A lone tyrosine stands out from the leucine-rich helix at the start of this streptococcal YolD-like protein, offering both an aromatic face to pack against and a hydroxyl for hydrogen bonding. That helix, some strands and a short helix near the far end of the chain made up the site for an 83-residue minibinder.

Target sequence: MKKIFSDLLLLLKHYLNGSEQKHSTEKNTVNPDILTTINQALTSKSAVHVIYGSKNFTGHILRLDKDKSQLFLENFKGSITMIIDLQEIKRISILPPSLQRIVET

Starting binder: SKEDRRLAKEYASEVKRLVRKKGGPGAKRLLKMIDKAEELDLEEREPQRVKFAEGNEQEVASVGKAFTKTAWSMKVQIENALQ

A model of the two together, with the target as the first chain:
Amino acid sequence: MKKIFSDLLLLLKHYLNGSEQKHSTEKNTVNPDILTTINQALTSKSAVHVIYGSKNFTGHILRLDKDKSQLFLENFKGSITMIIDLQEIKRISILPPSLQRIVET
Amino acid sequence: SKEDRRLAKEYASEVKRLVRKKGGPGAKRLLKMIDKAEELDLEEREPQRVKFAEGNEQEVASVGKAFTKTAWSMKVQIENALQ
């Protein structure tokens, strides 16, 4: 069962990559909308979905290190801590409350 | 739950709409795989539980949550690509 979901996500990544050329820049300035979303998620204690490079991560924000420009996250179980450079973030989305309730329970 | 089923259907529908809008190589294959994943999710949610094992109900619910999360993630990724 889990294999069909991972196959689906892999197929999606190939589909999206097949329709676009390689990304032009290695280091980008941080999009102000990303910082706004991080602050909103911290305030509401909401889970987030982060797209960075060609990867993604879903979980809770532990903290934002402004000095190092790094976002610290953990998965819902708390078993994985992820550190993502803000410059690598393409998009961050707050999970809708109804989806967050489903995923956490 | 009924809410989880509704969200799964909504997100899967939106993902398919976005894939049809974007088009391109691999769109048809992706649509077929989404339909297959959605069909298996519905099949797993049917009341076919064996009362001998409590884990069957938990696994069915866990599969539903996994599909809903997967569909939402696909929606967000496609939306990002369309920007």
């Amino acid at each position: 069962m889990k294999k069909i979901f991972s196959d689906l996500l892999l197929l999606l990544k190939h589909y999206l990559n097949g329709s676009e050329q390689k990304h032009s820049t290695e280091k980008n300035t941080v999009n102000p909308d990303i910082l706004t979303t991080i602050n909103q998620a911290l305030t509401s204690k909401s889970a987030v979905h982060v797209i960075y490079g060609s990867k993604n991560f879903t979980g809770h924000i532990l903290r934002l290190d402004k000095d190092k420009s790094q976002l610290f996250l953990e998965n819902f179980k708390g078993s994985i801590t992820m550190i993502i450079d803000l410059q690598e973030i393409k998009r961050i989305s707050i999970l809708p409350p109804s989806l967050q309730r489903i995923v956490e329970t | 739950s009924k809410e989880d089923r509704r969200l799964a259907k909504e997100y899967a529908s939106e993902v398919k709409r976005l894939v049809r809008k974007k088009g391109g190589p691999g769109a048809k294959r992706l649509l077929k795989m989404i339909d297959k994943a959605e069909e298996l999710d519905l099949e797993e949610r049917e009341p076919q539980r064996v009362k001998f094992a409590e884990g069957n109900e938990q696994e069915v619910a866990s599969v539903g949550k996994a599909f809903t999360k997967t569909a939402w993630s696909m929606k967000v990724q496609i939306e990002n690509a369309l920007q």

Every structure and every effect on binding described here was computed, and none was measured.

In the starting model, the binder's first two helices met around that tyrosine, the target's Tyr15. The binder's third helix ran past target Phe5, Leu9 and Leu12 and reached the strand residues His49 and Arg91. Each mutant was built from the best design so far, the current lead, and compared with it. Substitutions always refer to the binder.

The first mutant, F67N with Q77S, was a poorer predicted binder. In the third helix, Phe67 had rested on target Phe5 and Gln77 on target Leu12. Smaller polar side chains would probably cover those oily residues less well, but the mutant had no reliable model in which to check.

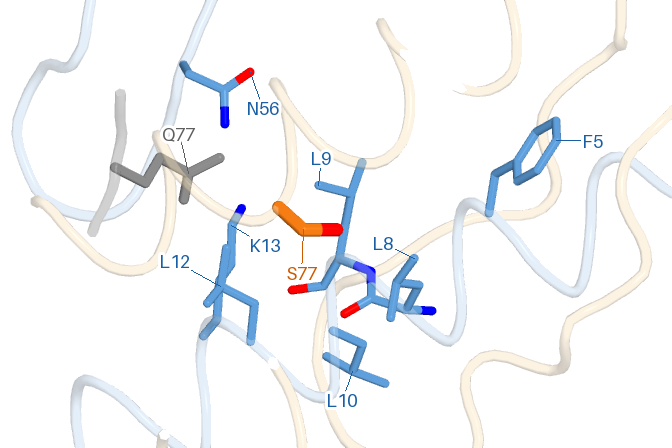
Q77S laid onto the earlier pose near target Leu9, Leu12 and Asn56, with the old side chain gray, the new one orange and target residues blue. Only one of the repeated predictions is pictured each time, with dashes for its possible hydrogen bonds; some don't hold up in repeat predictions, and the text doesn't count them.

Together, K22H, P25M and A66Y were predicted to destabilize the complex. Lys22 had lain along target Tyr15 and Leu16 and hydrogen-bonded to Ser19, while Pro25 grazed the same tyrosine and Ala66 sat against target Phe5. Histidine may lack lysine's reach, or tyrosine may crowd an alanine's space, though the mutant's placement was too uncertain to tell.

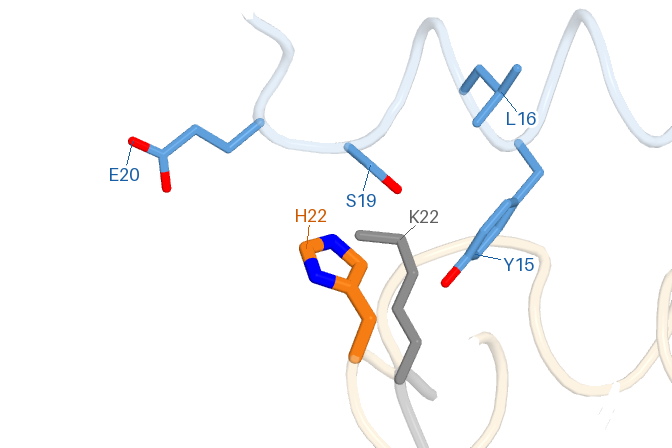
K22H beside target Tyr15, Leu16 and Ser19.

Combining M33L, K65Q and N80Y gave a better predicted binder. Leu33, in the second helix, kept methionine's contacts with target Leu8 and Leu11 and added Ile4 and Asp7. Asn80 had met only target Arg91, whereas Tyr80 also spread across His23, Ile51 and Lys90. Gln65 stayed on target Ile102 but lost a hydrogen bond to the backbone of Thr105. Broader packing plausibly explained the gain, although the binder also shifted position. This became the current lead.

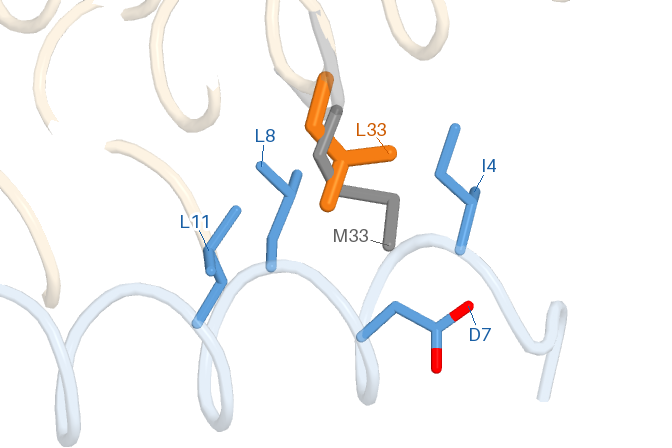
M33L among target Ile4, Asp7, Leu8 and Leu11.

The trio E3R, F67L and V76E was predicted to be very harmful. Glu3 had no lasting contact in the current lead, but Phe67 touched target Phe5, and Val76 sat on target His49 and Ser93. No dependable pose emerged. Burying a charge where valine had been could be costly.

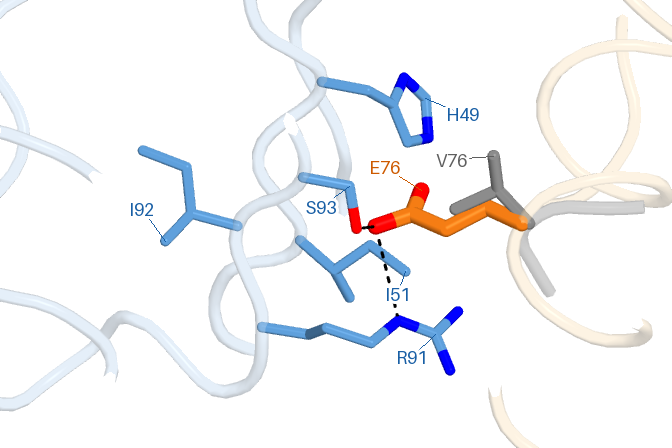
V76E near target His49, Ile51 and Ser93.

E3R, R29E and K36R were jointly predicted to be harmless, with no clear benefit, so the current lead stayed. Arg3 came near the like-charged target Arg101, and Arg36 loosened lysine's contact with target Ile4. Glu29 leaned on target Leu11 just as arginine had, suggesting that the side chain's carbon stem mattered more than its charge.

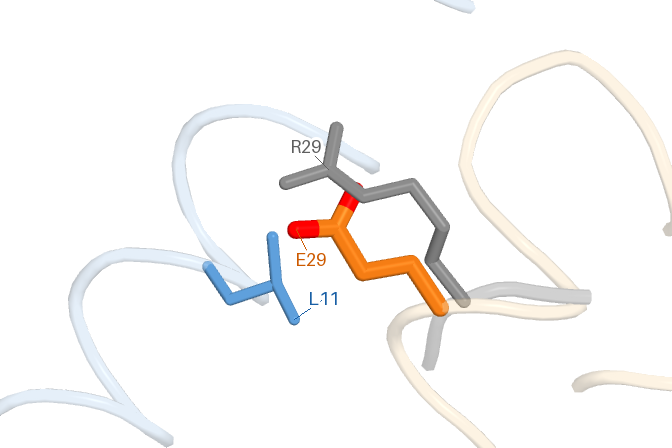
R29E next to target Leu11.

With L40M, V63P and Y80S, the design became a poorer predicted binder. Met40 moved from target Phe5 to Ile4, and Pro63 largely gave up valine's packing on target Lys2 and Phe5. Ser80 only brushed target Ile51 and Arg91, leaving uncovered much of what tyrosine had spanned. The pose shifted too, and the lost coverage in both areas may have contributed.

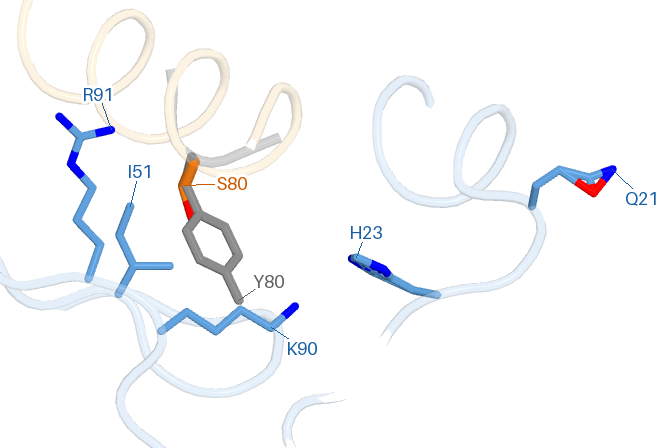
Y80S facing target His23, Ile51, Lys90 and Arg91.

Pairing R29I with G55W was predicted to destabilize the complex severely, and left no trustworthy pose. Arg29 had lain on target Leu11, while Gly55, in a loop, skimmed target Phe57, Asn75 and Ile80. Tryptophan may have been too bulky for that spot, though isoleucine's part could not be separated.

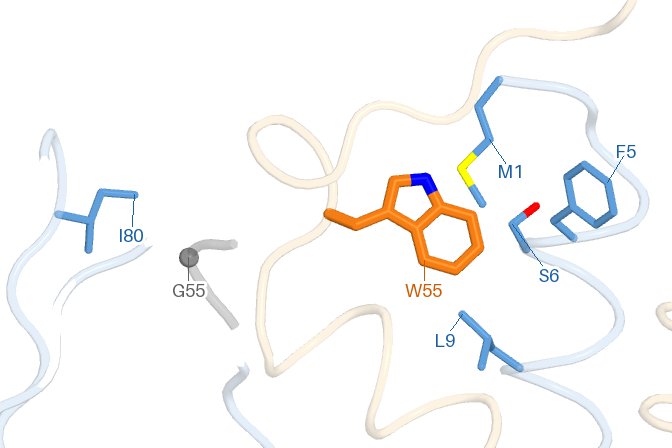
G55W laid onto the earlier pose near target Phe5, Leu9 and Ile80.

K69M, S73I and I78L, all in the third helix, produced a much better predicted binder. Lys69 had touched only target Leu99, but Met69 nestled among Leu95, Leu99, Ile102 and Val103. Ile73 packed against target Leu9 and His49, which serine had scarcely reached. Leu78 kept target Leu12 and added Tyr15. Replacing polar side chains with hydrophobic ones on this largely oily surface was the likely benefit, and all three substitutions were carried forward.

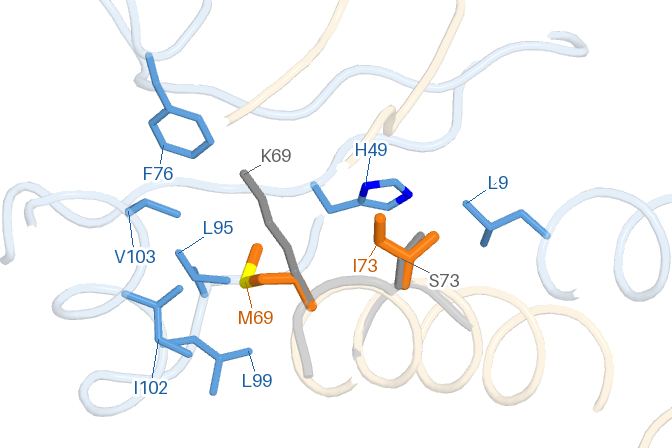
K69M and S73I with target Leu9, His49, Leu95, Leu99, Ile102 and Val103.

Two charge reversals in the binder's first strand, R49E and K51E, were predicted to be helpful. Arg49 had hardly touched target Met1, whereas Glu49 packed on it and formed a salt bridge with target Lys77. Glu51, like the lysine before it, merely grazed target Leu9. Shedding positive charge near a target lysine may have mattered as much as the new bridge. This mutant took over as the current lead.

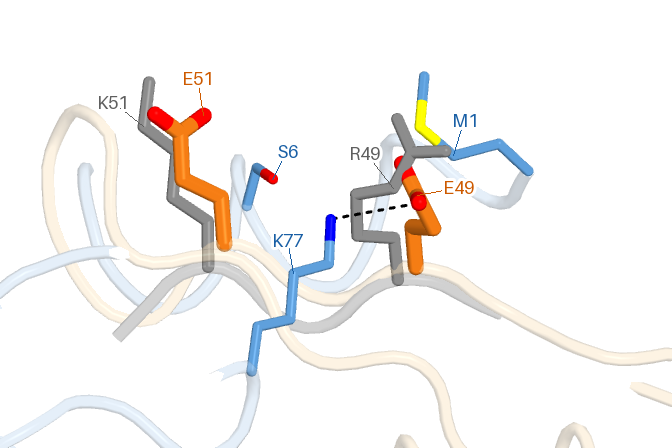
R49E and K51E near target Met1, Ser6 and Lys77.

The mutant carrying V19I, M74P and Q83M was a far poorer predicted binder and could not be placed with confidence. Val19 had contacted target Tyr15, Met74 had covered target Leu8 and Leu12, and Gln83 had hydrogen-bonded to target Arg91. Proline was the natural suspect, since it cannot donate the backbone hydrogen bond needed in the middle of a helix.

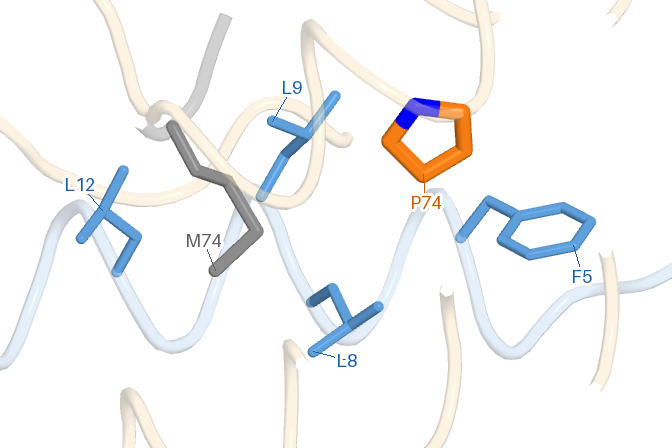
M74P laid onto the earlier pose beside target Leu8 and Leu12.

Q58E plus I73Y was predicted to be harmful. Glu58, in the second strand, kept target Phe76 and added Asn75, along with hydrogen bonds to the target backbone at Phe76 and Lys77. Tyr73 held on to target His49 but lost Leu9, and binder Met69 slipped off target Leu95. The ring perhaps fitted less well than isoleucine, at a cost the new hydrogen bonds did not repay.

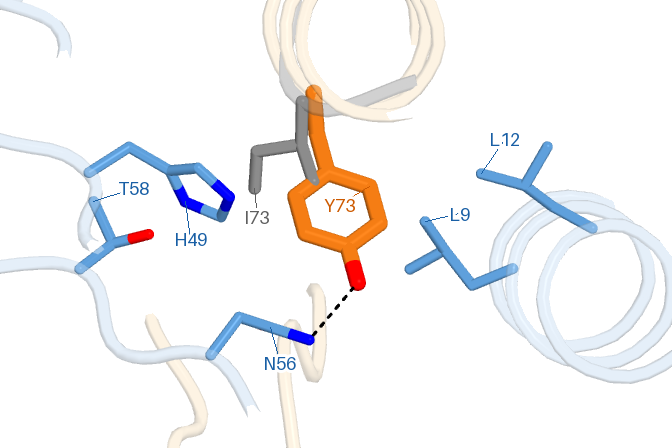
I73Y near target Leu9, Leu12 and His49.

Introducing E51L, V63A and E79S was predicted to destabilize the complex. Leu51 found new packing on target Ser6 and Leu10, while positions 63 and 79 stayed at the fringe, near target Phe5 and Arg91. Elsewhere, binder Leu40, Gln48 and Glu49 lost contacts with target Phe5, Lys2 and Met1 respectively, which may have outweighed the gain.

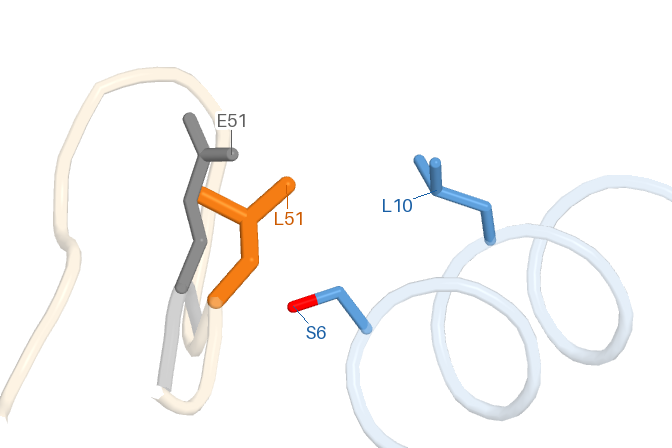
E51L beside target Ser6 and Leu10.

L40F, Q48L and G55Q together were predicted to be harmless but no improvement, and were not kept. Phe40 traded target Lys2 and Phe5 for Met1 and Ile4. Leu48 gave up a hydrogen bond to the backbone of target Lys2, and Gln55 stayed as peripheral as glycine. The area around the target's N-terminus seemed to accept more than one arrangement.

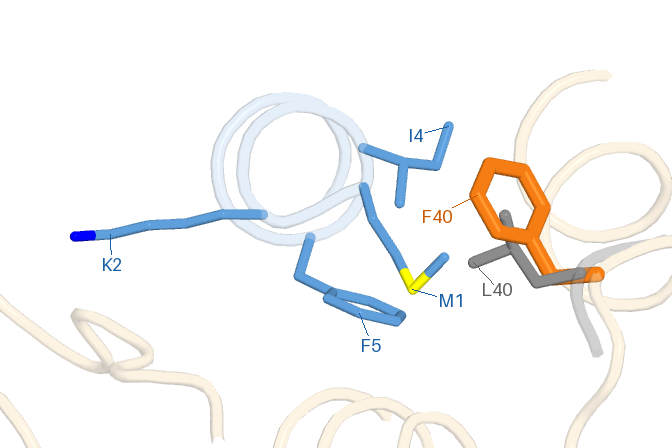
L40F among target Met1, Lys2, Ile4 and Phe5.

Predicted binding was essentially unchanged by Q48Y, E49Q and F67L, and the current lead remained. Tyr48 packed on target Lys2 instead of hydrogen-bonding to it. Gln49 lost target Met1 and the Lys77 salt bridge, so that bridge appeared dispensable. Leu67 kept target Phe5 but lost Leu8. With F67L and E3R each now tolerated in other combinations, V76E looked the likeliest cause of the large drop when those three came together.

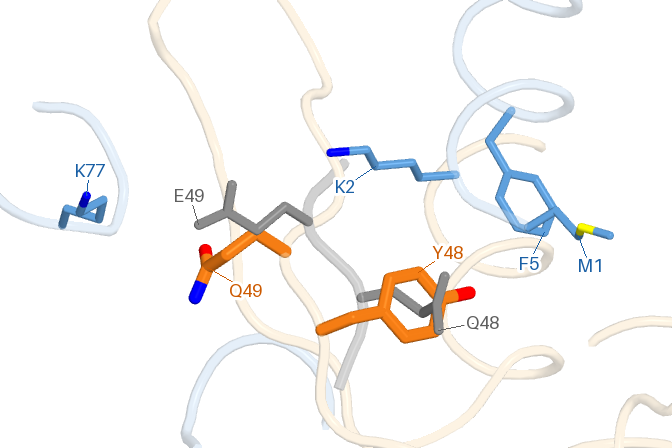
Q48Y and E49Q near target Met1, Lys2 and Lys77.

The combination of L33M, Q65E and Y80D made a poorer predicted binder. Met33 no longer reached target Ile4, while Glu65 stayed on target Ile102. Asp80 still touched target Ile51 and Arg91 and formed a salt bridge with Lys90. An exposed charge pair may be worth less here than tyrosine's broad face, though the other substitutions could share the blame.

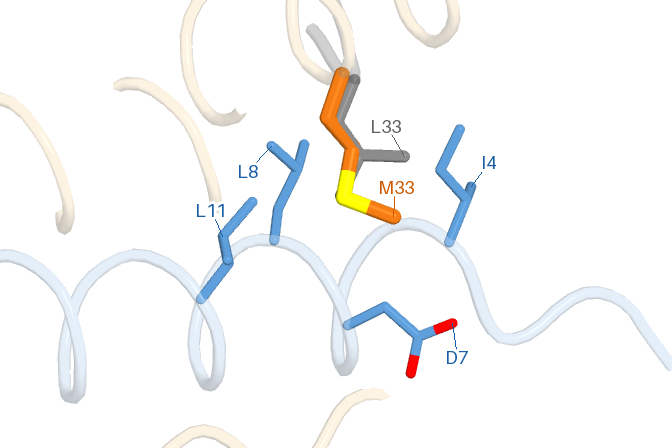
L33M against target Ile4, Asp7, Leu8 and Leu11.

As a set, N56E, W72Y and Q77A were predicted to be strongly harmful, and no convincing pose was found. Trp72 had bridged target His49 and the stretch from Ser93 to Leu99, a span that tyrosine's smaller ring might not cover. Asn56 had hydrogen-bonded to the backbone of target Thr58, and Gln77 to target His49 while resting on Leu12. Any of these interactions could have been missed.

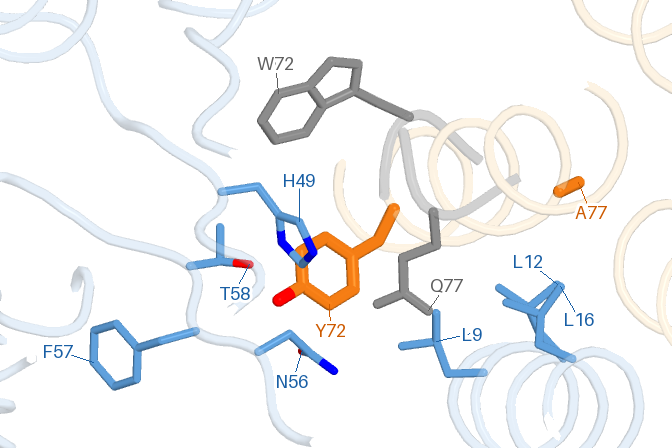
W72Y and Q77A laid onto the earlier pose near target Leu12, His49 and Asn56.

Y11F, A37V and E57G were predicted to destabilize the complex. Phe11 kept tyrosine's contact with target Leu99, Val37 added target Leu8 to alanine's Ile4, and position 57 remained barely in touch with target Lys77. Binder Leu40 and Glu49 lost some packing, but the contacts offered no clear explanation.

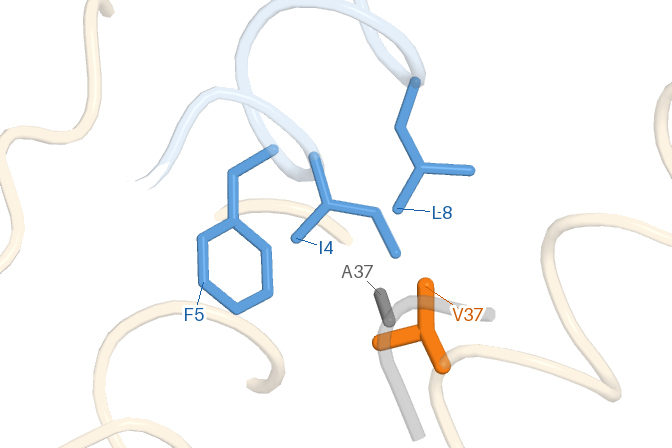
A37V near target Ile4, Phe5 and Leu8.

The best design overall carried M33L, R49E, K51E, K65Q, K69M, S73I, I78L and N80Y. It was a far better predicted binder than the start, with a confidently modelled interface.

Final binder: SKEDRRLAKEYASEVKRLVRKKGGPGAKRLLKLIDKAEELDLEEREPQEVEFAEGNEQEVASVGQAFTMTAWIMKVQLEYALQ

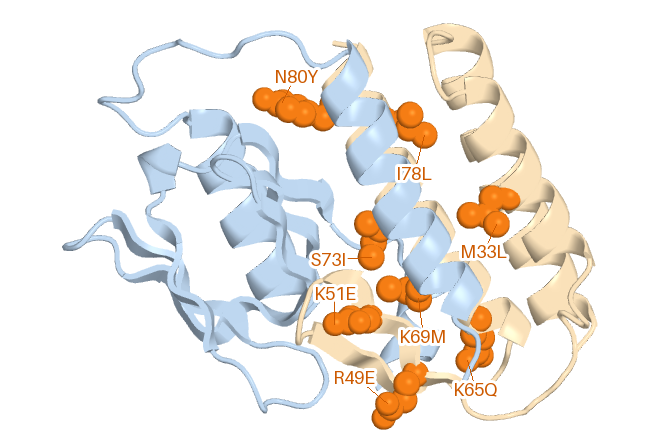
The final complex, with the target pale blue, the binder pale orange and side chains that differ from the start as orange spheres.

The predictions favored broad hydrophobic coverage, led by the binder's third helix. Met69 filled the patch formed by target Leu95, Leu99, Ile102 and Val103, Trp72 lay across the neighbouring strands, and Ile73 linked target Leu9 to His49. Phenylalanine or leucine at 67, Met74 and Leu78 covered the target's leucine-rich helix, helped by Leu30 and Leu33. Binder Val19, Lys22 and Leu30 surrounded target Tyr15. Because substitutions came in groups, each individual preference remains an inference.

At the edges, the models favored tyrosine at binder position 80 over target Ile51, Lys90 and Arg91, a glutamine at 77 able to hydrogen-bond to target His49, and an acidic or neutral residue at 49. Binder positions 3, 40 and 48 looked more forgiving.

The predictions argued against charge at binder position 76, proline within the third helix, very bulky residues at 55 or 73, and smaller side chains at 72, 77 or 80. On this target, new salt bridges and hydrogen bonds were not enough when they came at the expense of well-fitted packing.